A minibinder for a Salinicola DUF6314 protein, round by round

The starting design is a helical minibinder of 89 residues. It lays its first two helices, and the loop joining them, across the strands and neighbouring loops of its target, a DUF6314 domain-containing protein from Salinicola.

Target sequence: MNGQPYEIEKLTAIIRLETLLPNLSRFAFSAQSGQASAVGWNGRGEGRIEVTRENHSVRFFESGIFTLDGQTRNAPMRNVYRWDIHPDRIALSHERRGADAAVSLFDLIVENDDTLVSAEVHQCAADAYSARLTLMDDGIDLAWRIVGPRKDERILYHYRTR

Starting design: MSRRSRRERQREQDEEGIREFRPALVDWLAENNADVDLVHVLFALLDIFDADPALGRRYIRRLRRAQREGPEALTEVFEDFLELVEASQ

Backbone model:
Amino acid sequence: MNGQPYEIEKLTAIIRLETLLPNLSRFAFSAQSGQASAVGWNGRGEGRIEVTRENHSVRFFESGIFTLDGQTRNAPMRNVYRWDIHPDRIALSHERRGADAAVSLFDLIVENDDTLVSAEVHQCAADAYSARLTLMDDGIDLAWRIVGPRKDERILYHYRTR
Amino acid sequence: MSRRSRRERQREQDEEGIREFRPALVDWLAENNADVDLVHVLFALLDIFDADPALGRRYIRRLRRAQREGPEALTEVFEDFLELVEASQ
């Protein structure tokens, strides 16, 4: 019998992601609204990431610029995301004014060697979040979608080591 | 000429106001180099309209008036808005 290749695959993908996260230094994203969005925002952002690690928690301190489609000015932007690494999943949170005000976004579970996807959520909320993460040698792509009463938003992050 | 329900007309007015608010807020953040979570702040007005449409419409009216009055009035509106957004979480 196989020695649980599925379990080894899950450990390998999470270990690869845990190893890669501290090395990411740049981000770019695009945001696009779908047809159900009452008033979407289409735009692009880019910047740098400062990464800190404490035990099995990794924090991304993102800083850069954001530009709405149709505007010529760039706005400064900052985000803090916290990645909590567990043996069988990675929990992603958004930290507004520090760790005390973290908002859980989704948990990522392994789909295959290079892909993690959002776990199902039992609780109904006004907004539903889903995500897909793709691992590469020099970065990750994180695609997430927000669906709510007036939202249908797609965000695609490209995180890179350089 | 097409007829539309009162609810549909109000929704269109709300959406028009939100489309005005976002670029003005982004311009203001750029000019003032504000330290905010931009993605969360951009969604916040939608969240306000979902929970309390009267409050959302009040911010739109305040924006339109402040645009006629000038930069200090705009700062008052956007600082108040950002304070609300931060307090709501």

On the binder's helix 2, Leu38, Leu42 and Phe43 cover a hydrophobic surface that includes the target's Trp41, Phe66 and Met77. Helix 1 runs past target Val39, Leu68 and Arg73, the connecting loop pairs its backbone with that of target Arg78, and helix 4 reaches target Arg97. Residues belong to the binder unless marked as the target's.

All the structures and binding outcomes here come from computation, and none from measurement. Each round starts from the baseline, the best design so far, and is compared with it.

Round 1. Asp37, in the connecting loop, hydrogen-bonds to target His94. What happens with isoleucine in place of Asp37? Prediction: modelled affinity decreases, and the starting design remains the baseline. The variant cannot be placed reliably on the target, so its contacts are unknown. Losing a polar partner for the histidine is a plausible cause.

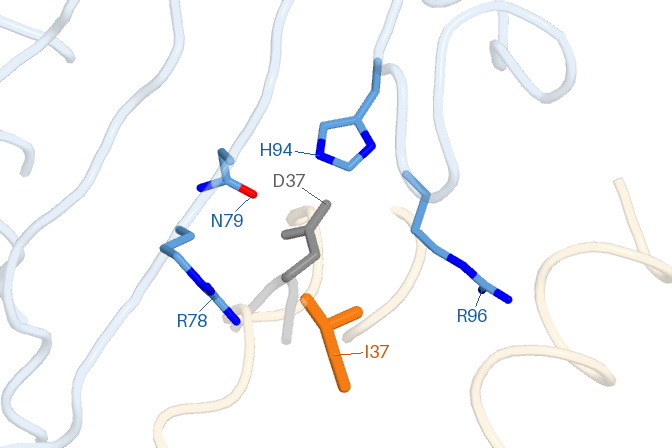
Isoleucine in place of Asp37, with the old side chain gray, the new one orange, and target Arg78, Asn79, His94 and Arg96 blue. Dashes in these pictures mark polar contacts in a single prediction; the description keeps to bonds found in a majority of the models.

Round 2. Leu38, on helix 2, rests against target Phe66 and Met77. How does histidine in place of Leu38 fare? Prediction: computed affinity is about the same, so leucine stays. Histidine keeps both neighbours, touches target Phe29 and hydrogen-bonds to target Asn79. The cost of burying a polar ring may cancel those gains.

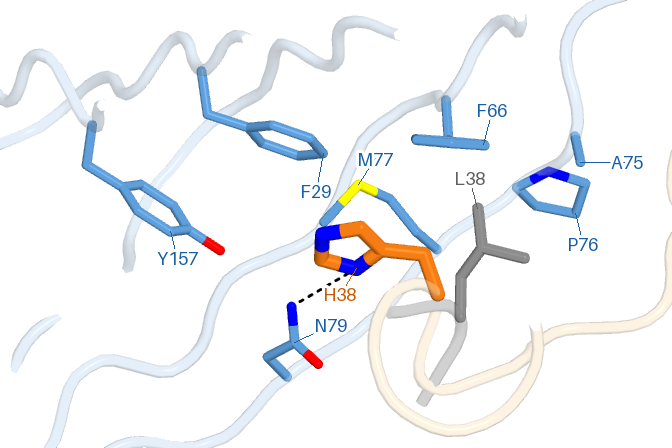
Histidine in place of Leu38, with target Phe29, Phe66, Met77 and Asn79.

Round 3. In the loop, Asp35 lies against target Arg78 and forms a salt bridge with it. What does alanine in place of Asp35 do? Prediction: expected affinity increases, and Ala35 joins the baseline. Alanine meets target Pro76, while Leu38 gains contact with target Phe29 and a backbone hydrogen bond to target Asn79. A small, neutral residue may let the loop settle in a way that outweighs the lost bridge.

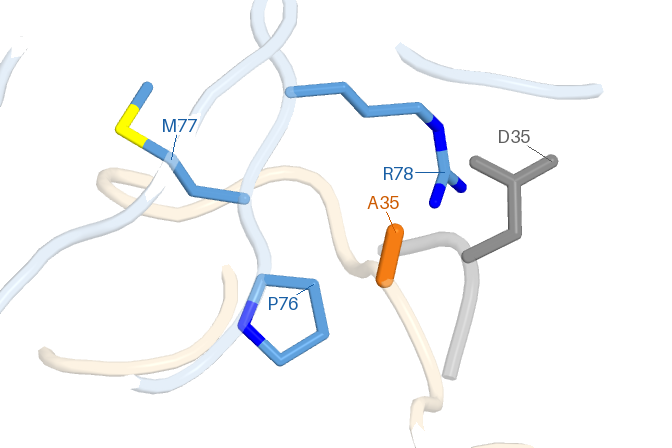
Alanine in place of Asp35, beside target Pro76, Met77 and Arg78.

Round 4. In this baseline, Phe43 on helix 2 leans on target Glu153. What follows from alanine in place of Phe43? Prediction: modelled affinity hardly moves, and phenylalanine is retained. Alanine has no lasting contact, and Val26 and Leu38 lose some of theirs. The binder's Val39 now reaches target Phe29 and Trp41, which may compensate.

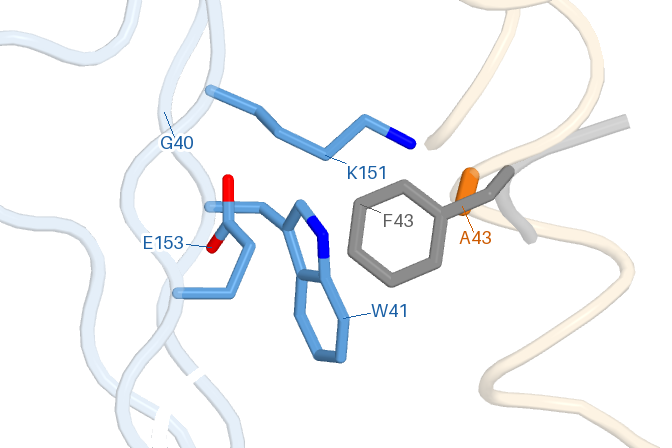
Alanine in place of Phe43, with target Trp41, Lys151 and Glu153.

Round 5. The loop's Val36 bonds backbone to backbone with target Arg78. Does threonine in place of Val36 make a difference? Prediction: computed affinity stays roughly level, and the baseline stands. The hydrogen bond survives, although Val26 and Leu38 shed some contacts. A main-chain interaction probably cares little which of these similarly shaped side chains is present.

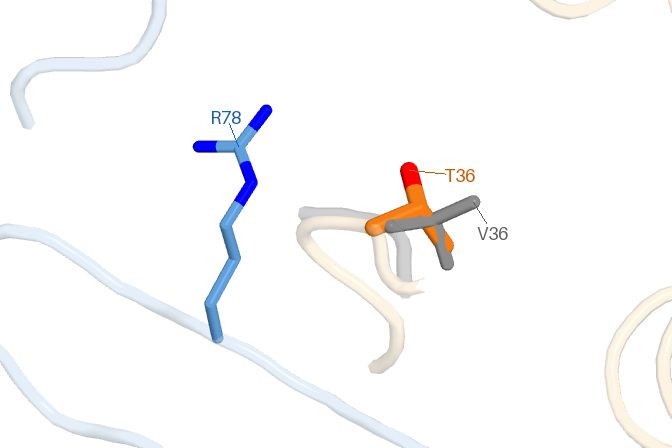
Threonine in place of Val36, next to target Arg78.

Round 6. The binder's Val39, on helix 2, only grazes target Asn79 and Tyr81. What about serine in place of Val39? Prediction: there is little change in expected affinity, so valine remains. Serine hydrogen-bonds to target Asn79 and His94, while contacts around the target's own Val39 reshuffle. The new bonds may only repay the cost of taking the hydroxyl out of water.

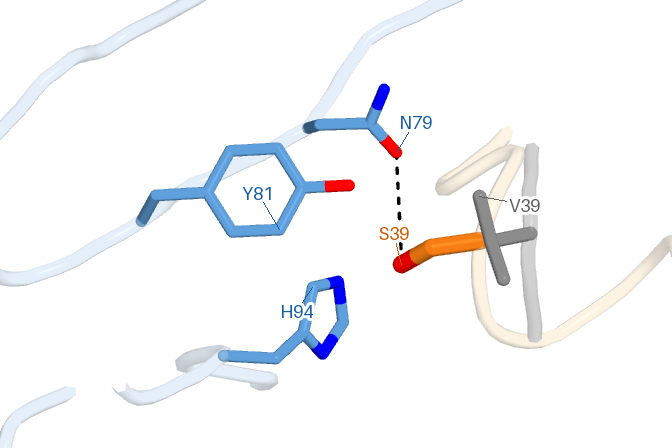
Serine in place of the binder's Val39, with target Asn79, Tyr81 and His94.

Round 7. Arg22 on helix 1 hydrogen-bonds to the backbone of target Val39 and Gly40 and lies along target Trp41 and Leu68. Ala35 touches target Pro76. What comes of leucine in place of Arg22 together with serine in place of Ala35? Prediction: modelled affinity holds about steady, and neither is kept. Leucine preserves the packing without the hydrogen bonds, and serine bonds to target Arg78. The replacements could each be neutral or could offset one another.

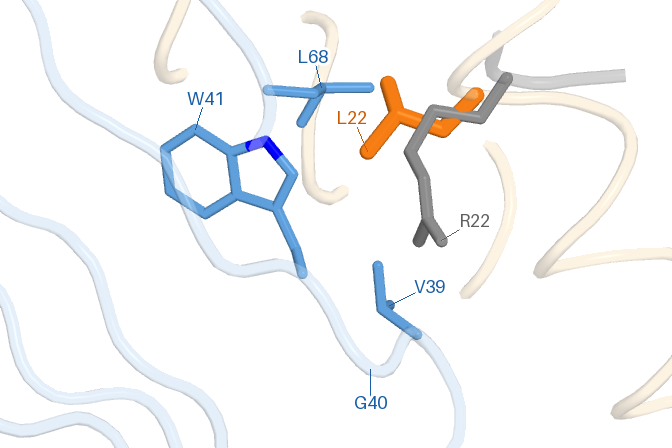
Leucine in place of Arg22, with target Val39, Gly40, Trp41 and Leu68.

Round 8. Leu38 now contacts target Phe29, Trp41, Phe66 and Met77, with a backbone hydrogen bond to target Asn79. How does isoleucine in place of Leu38 compare? Prediction: computed affinity increases greatly, and Ile38 is carried forward. Isoleucine itself keeps only target Phe66 and Met77. However, Pro23 gains target Leu68, the binder's Val39 gains target Phe29, and Asp37 pairs its backbone with target Arg78. Branching nearer the main chain may seat the surrounding interface better.

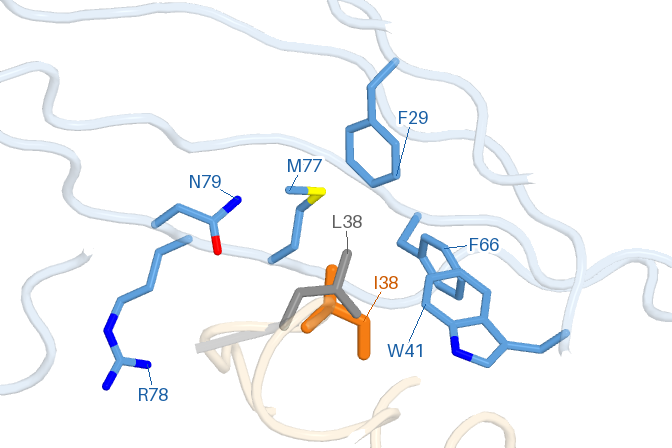
Isoleucine in place of Leu38, among target Phe29, Trp41, Phe66 and Met77.

Round 9. Asn33, in the loop, just brushes target Pro76. What is the effect of aspartate in place of Asn33? Prediction: expected affinity is essentially unchanged, and asparagine stays. Despite some contact shifts elsewhere, aspartate remains at the fringe, where its charge apparently finds no partner.

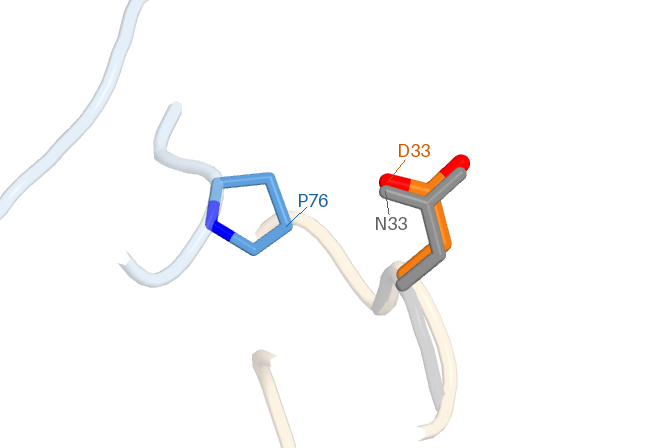
Aspartate in place of Asn33, near target Pro76.

Round 10. Ser88, on helix 4, makes faint contact with target Arg96. How does the design respond to alanine in place of Ser88? Prediction: modelled affinity is much as before, leaving the baseline intact. Alanine skims target Arg97 instead. This position probably engages the target too lightly for its hydroxyl to matter.

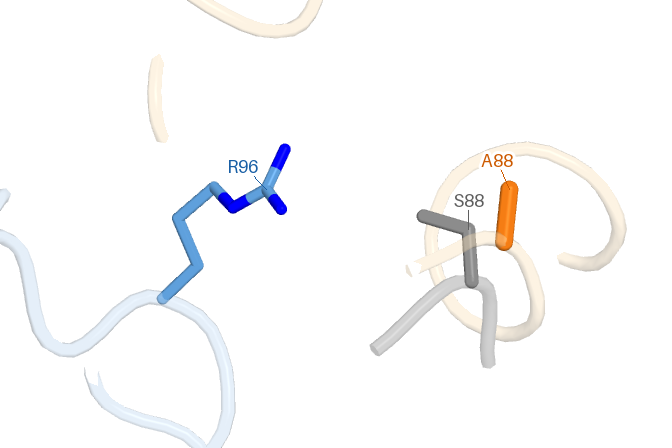
Alanine in place of Ser88, with target Arg96.

Round 11. Asp27 on helix 1 hydrogen-bonds to target Gln71 and has a backbone hydrogen bond with target Arg73. What does glutamate in place of Asp27 bring? Prediction: computed affinity stays about even, and aspartate is kept. The longer acid trades those bonds for a salt bridge with target Arg73, and Pro23 leaves target Leu68. Gains and losses seem to balance.

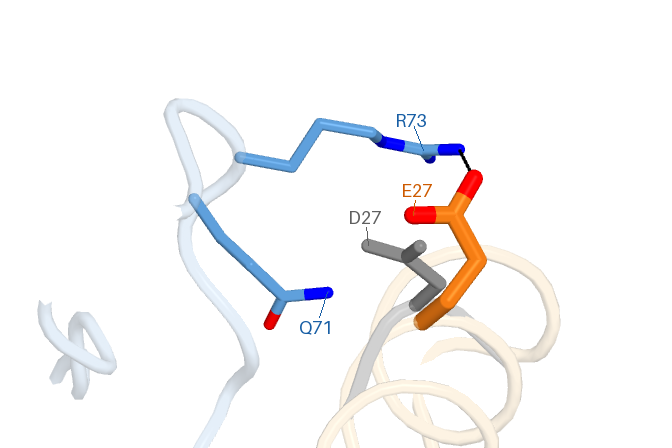
Glutamate in place of Asp27, with target Gln71 and Arg73.

Round 12. Asp27 bonds to target Gln71 and Arg73, while Ile38 sits on target Phe66 and Met77. What happens with histidine in place of Asp27 and methionine in place of Ile38? Prediction: expected affinity decreases, and both are dropped. Histidine rests on target Arg73 without the hydrogen bonds, and methionine keeps isoleucine's neighbours. Arg19, His40 and Leu46 lose contacts. The missing bonds or methionine's flexibility could be responsible, but the pair does not separate them.

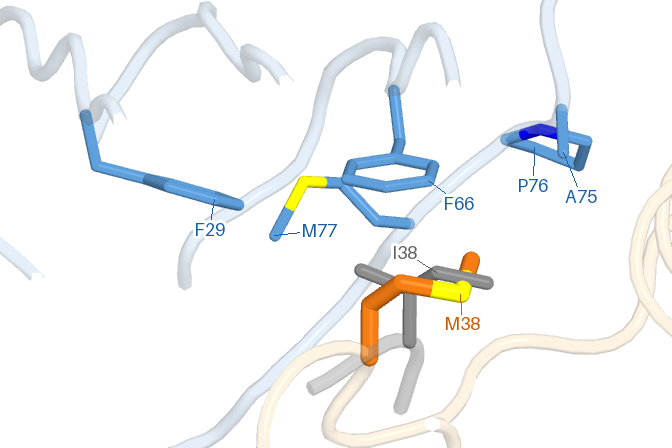
Methionine in place of Ile38, with target Phe29, Phe66 and Met77.

Round 13. On helix 1, Glu15 touches target Val39 and Glu31 forms a salt bridge with target Arg73. How do aspartate in place of Glu15 and proline in place of Glu31 fare? Prediction: the pair decreases modelled affinity and is set aside. Asp15 adds a bridge to target Arg150, but Pro31 scarcely reaches target Arg73, and Ala30 loses target Ala75. Proline, lacking both charge and a backbone amide hydrogen, may unsettle this end of the helix, though its effect is not isolated.

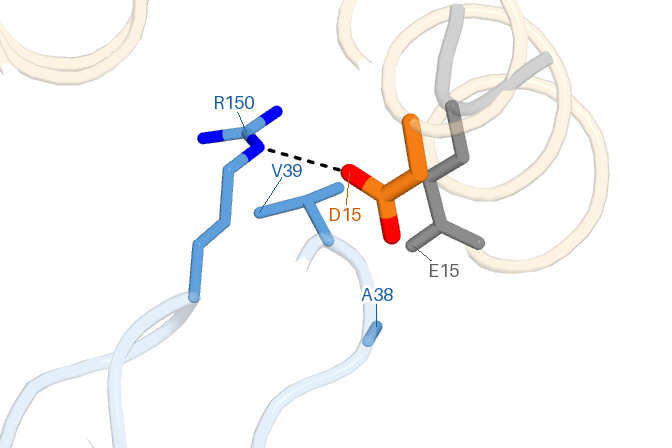
Aspartate in place of Glu15, with target Ala38, Val39 and Arg150.

Round 14. Glu31 pairs with target Arg73, and Asn33 lightly touches target Pro76. What about aspartate in place of Glu31 with methionine in place of Asn33? Prediction: computed affinity shows no clear change, so neither is adopted. The shorter acid keeps the salt bridge and methionine stays peripheral, which may explain the tolerance despite some contacts lost elsewhere.

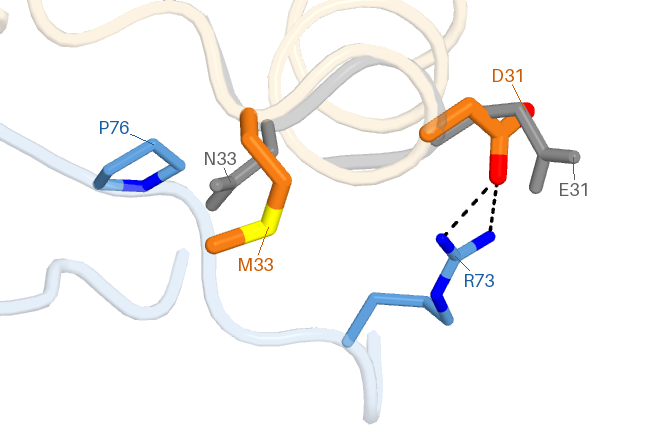
Aspartate in place of Glu31 and methionine in place of Asn33, with target Arg73 and Pro76.

Round 15. Asp14, on helix 1, has no consistent partner on the target. What does glutamate in place of Asp14 do? Prediction: expected affinity remains similar, and the baseline holds. Glu14 and Glu15 both bridge to target Arg150, while His40 and Leu46 lose some packing. Salt bridges at the rim may add little because water competes for the charges.

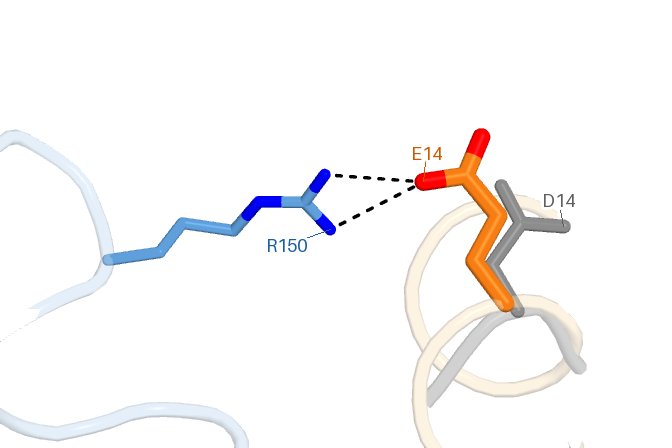
Glutamate in place of Asp14, near target Arg150.

Round 16. Ala30 on helix 1 nestles against target Arg73 and Ala75. Ala35 touches target Pro76 and Met77 and has a backbone hydrogen bond to target Arg78. What follows from valine in place of Ala30 and phenylalanine in place of Ala35? Prediction: modelled affinity decreases sharply, and both alanines stay. Valine keeps the same neighbours, whereas phenylalanine lies on target Pro76 and Arg78 without the hydrogen bond. His40 and Leu46 also lose packing. Bulk at either position may prevent a close fit.

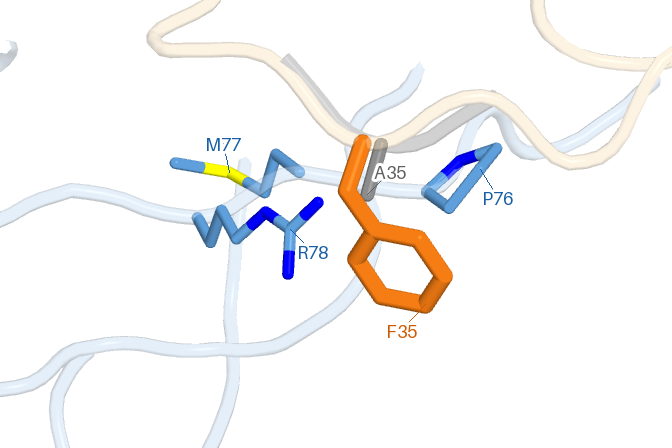
Phenylalanine in place of Ala35, beside target Pro76, Met77 and Arg78.

Round 17. On helix 1, Arg19 hydrogen-bonds to the backbone of target Ala38 and touches target Val39. Arg22 bonds to the backbone of target Val39 and Gly40 and touches target Trp41. How do leucine in place of Arg19 and isoleucine in place of Arg22 compare? Prediction: computed affinity increases, and both enter the baseline. Leu19 covers target Val39, Ile22 meets target Trp41 and Leu68, and Asp37 gains a salt bridge with target Arg96. Together, these nonpolar side chains may suit this greasy patch better than flexible, charged ones, but neither can take the credit alone.

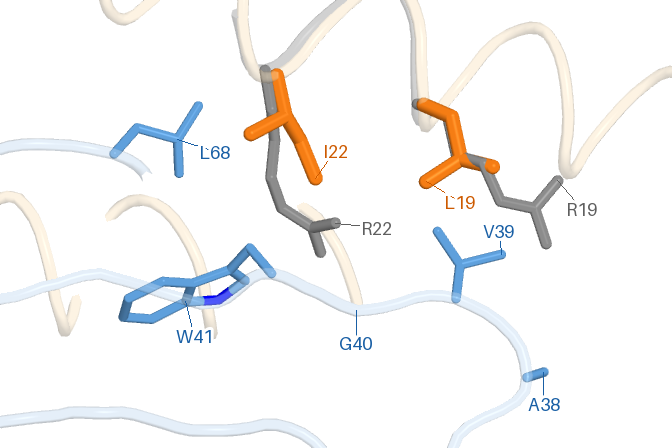
Isoleucine in place of Arg22 and leucine in place of Arg19, with target Ala38, Val39, Gly40, Trp41 and Leu68.

Round 18. Ala35 now lies against target Pro76, Met77 and Arg78. What is the effect of proline in place of Ala35? Prediction: expected affinity is about the same, and alanine is retained. Proline still touches target Pro76 and Met77, suggesting that the loop accommodates its compact ring.

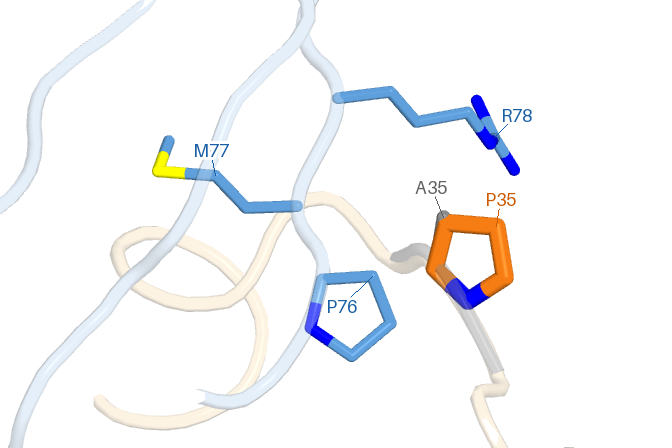
Proline in place of Ala35, with target Pro76, Met77 and Arg78.

The best design overall is the baseline from round 17, carrying Leu19, Ile22, Ala35 and Ile38. Its predicted affinity is far higher than that of the start, and its interface is modelled with confidence.

Final design: MSRRSRRERQREQDEEGILEFIPALVDWLAENNAAVDIVHVLFALLDIFDADPALGRRYIRRLRRAQREGPEALTEVFEDFLELVEASQ

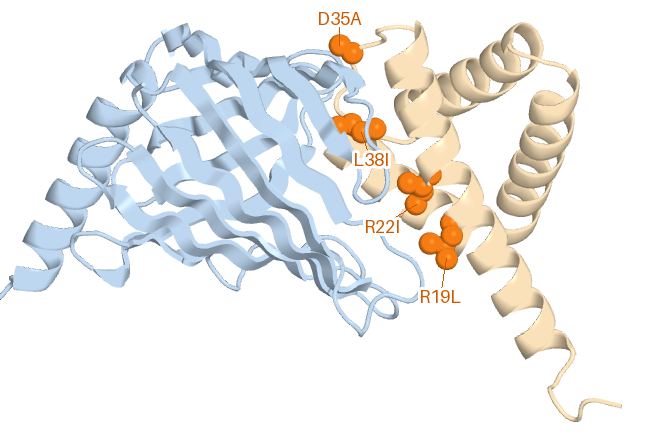
The whole final complex, with the target pale blue, the binder pale orange and the side chains that differ from the start as orange spheres.

For this target, the predictions favor a closely fitted hydrophobic centre. At position 38, against target Phe66 and Met77, they prefer isoleucine to leucine by a wide margin. They also favor leucine and isoleucine together at 19 and 22, over target Val39, Trp41 and Leu68. Val26, Leu42 and Phe43 extend this surface, although alanine at 43 is tolerated in an earlier baseline.

In the loop, the predictions favor a compact, uncharged residue at 35, backbone pairing from 36 and 37 to target Arg78, and aspartate at 37 facing target His94 and Arg96. Acids at 27 and 31 complement target Arg73, with either length tolerated.

The predictions argue against isoleucine at 37 and against three combinations: added bulk at 30 and 35, histidine at 27 with methionine at 38, and proline at 31 with aspartate at 15. Extra hydrogen bonds or rim salt bridges do not by themselves raise predicted affinity, so each replacement is best judged by how the whole interface sits.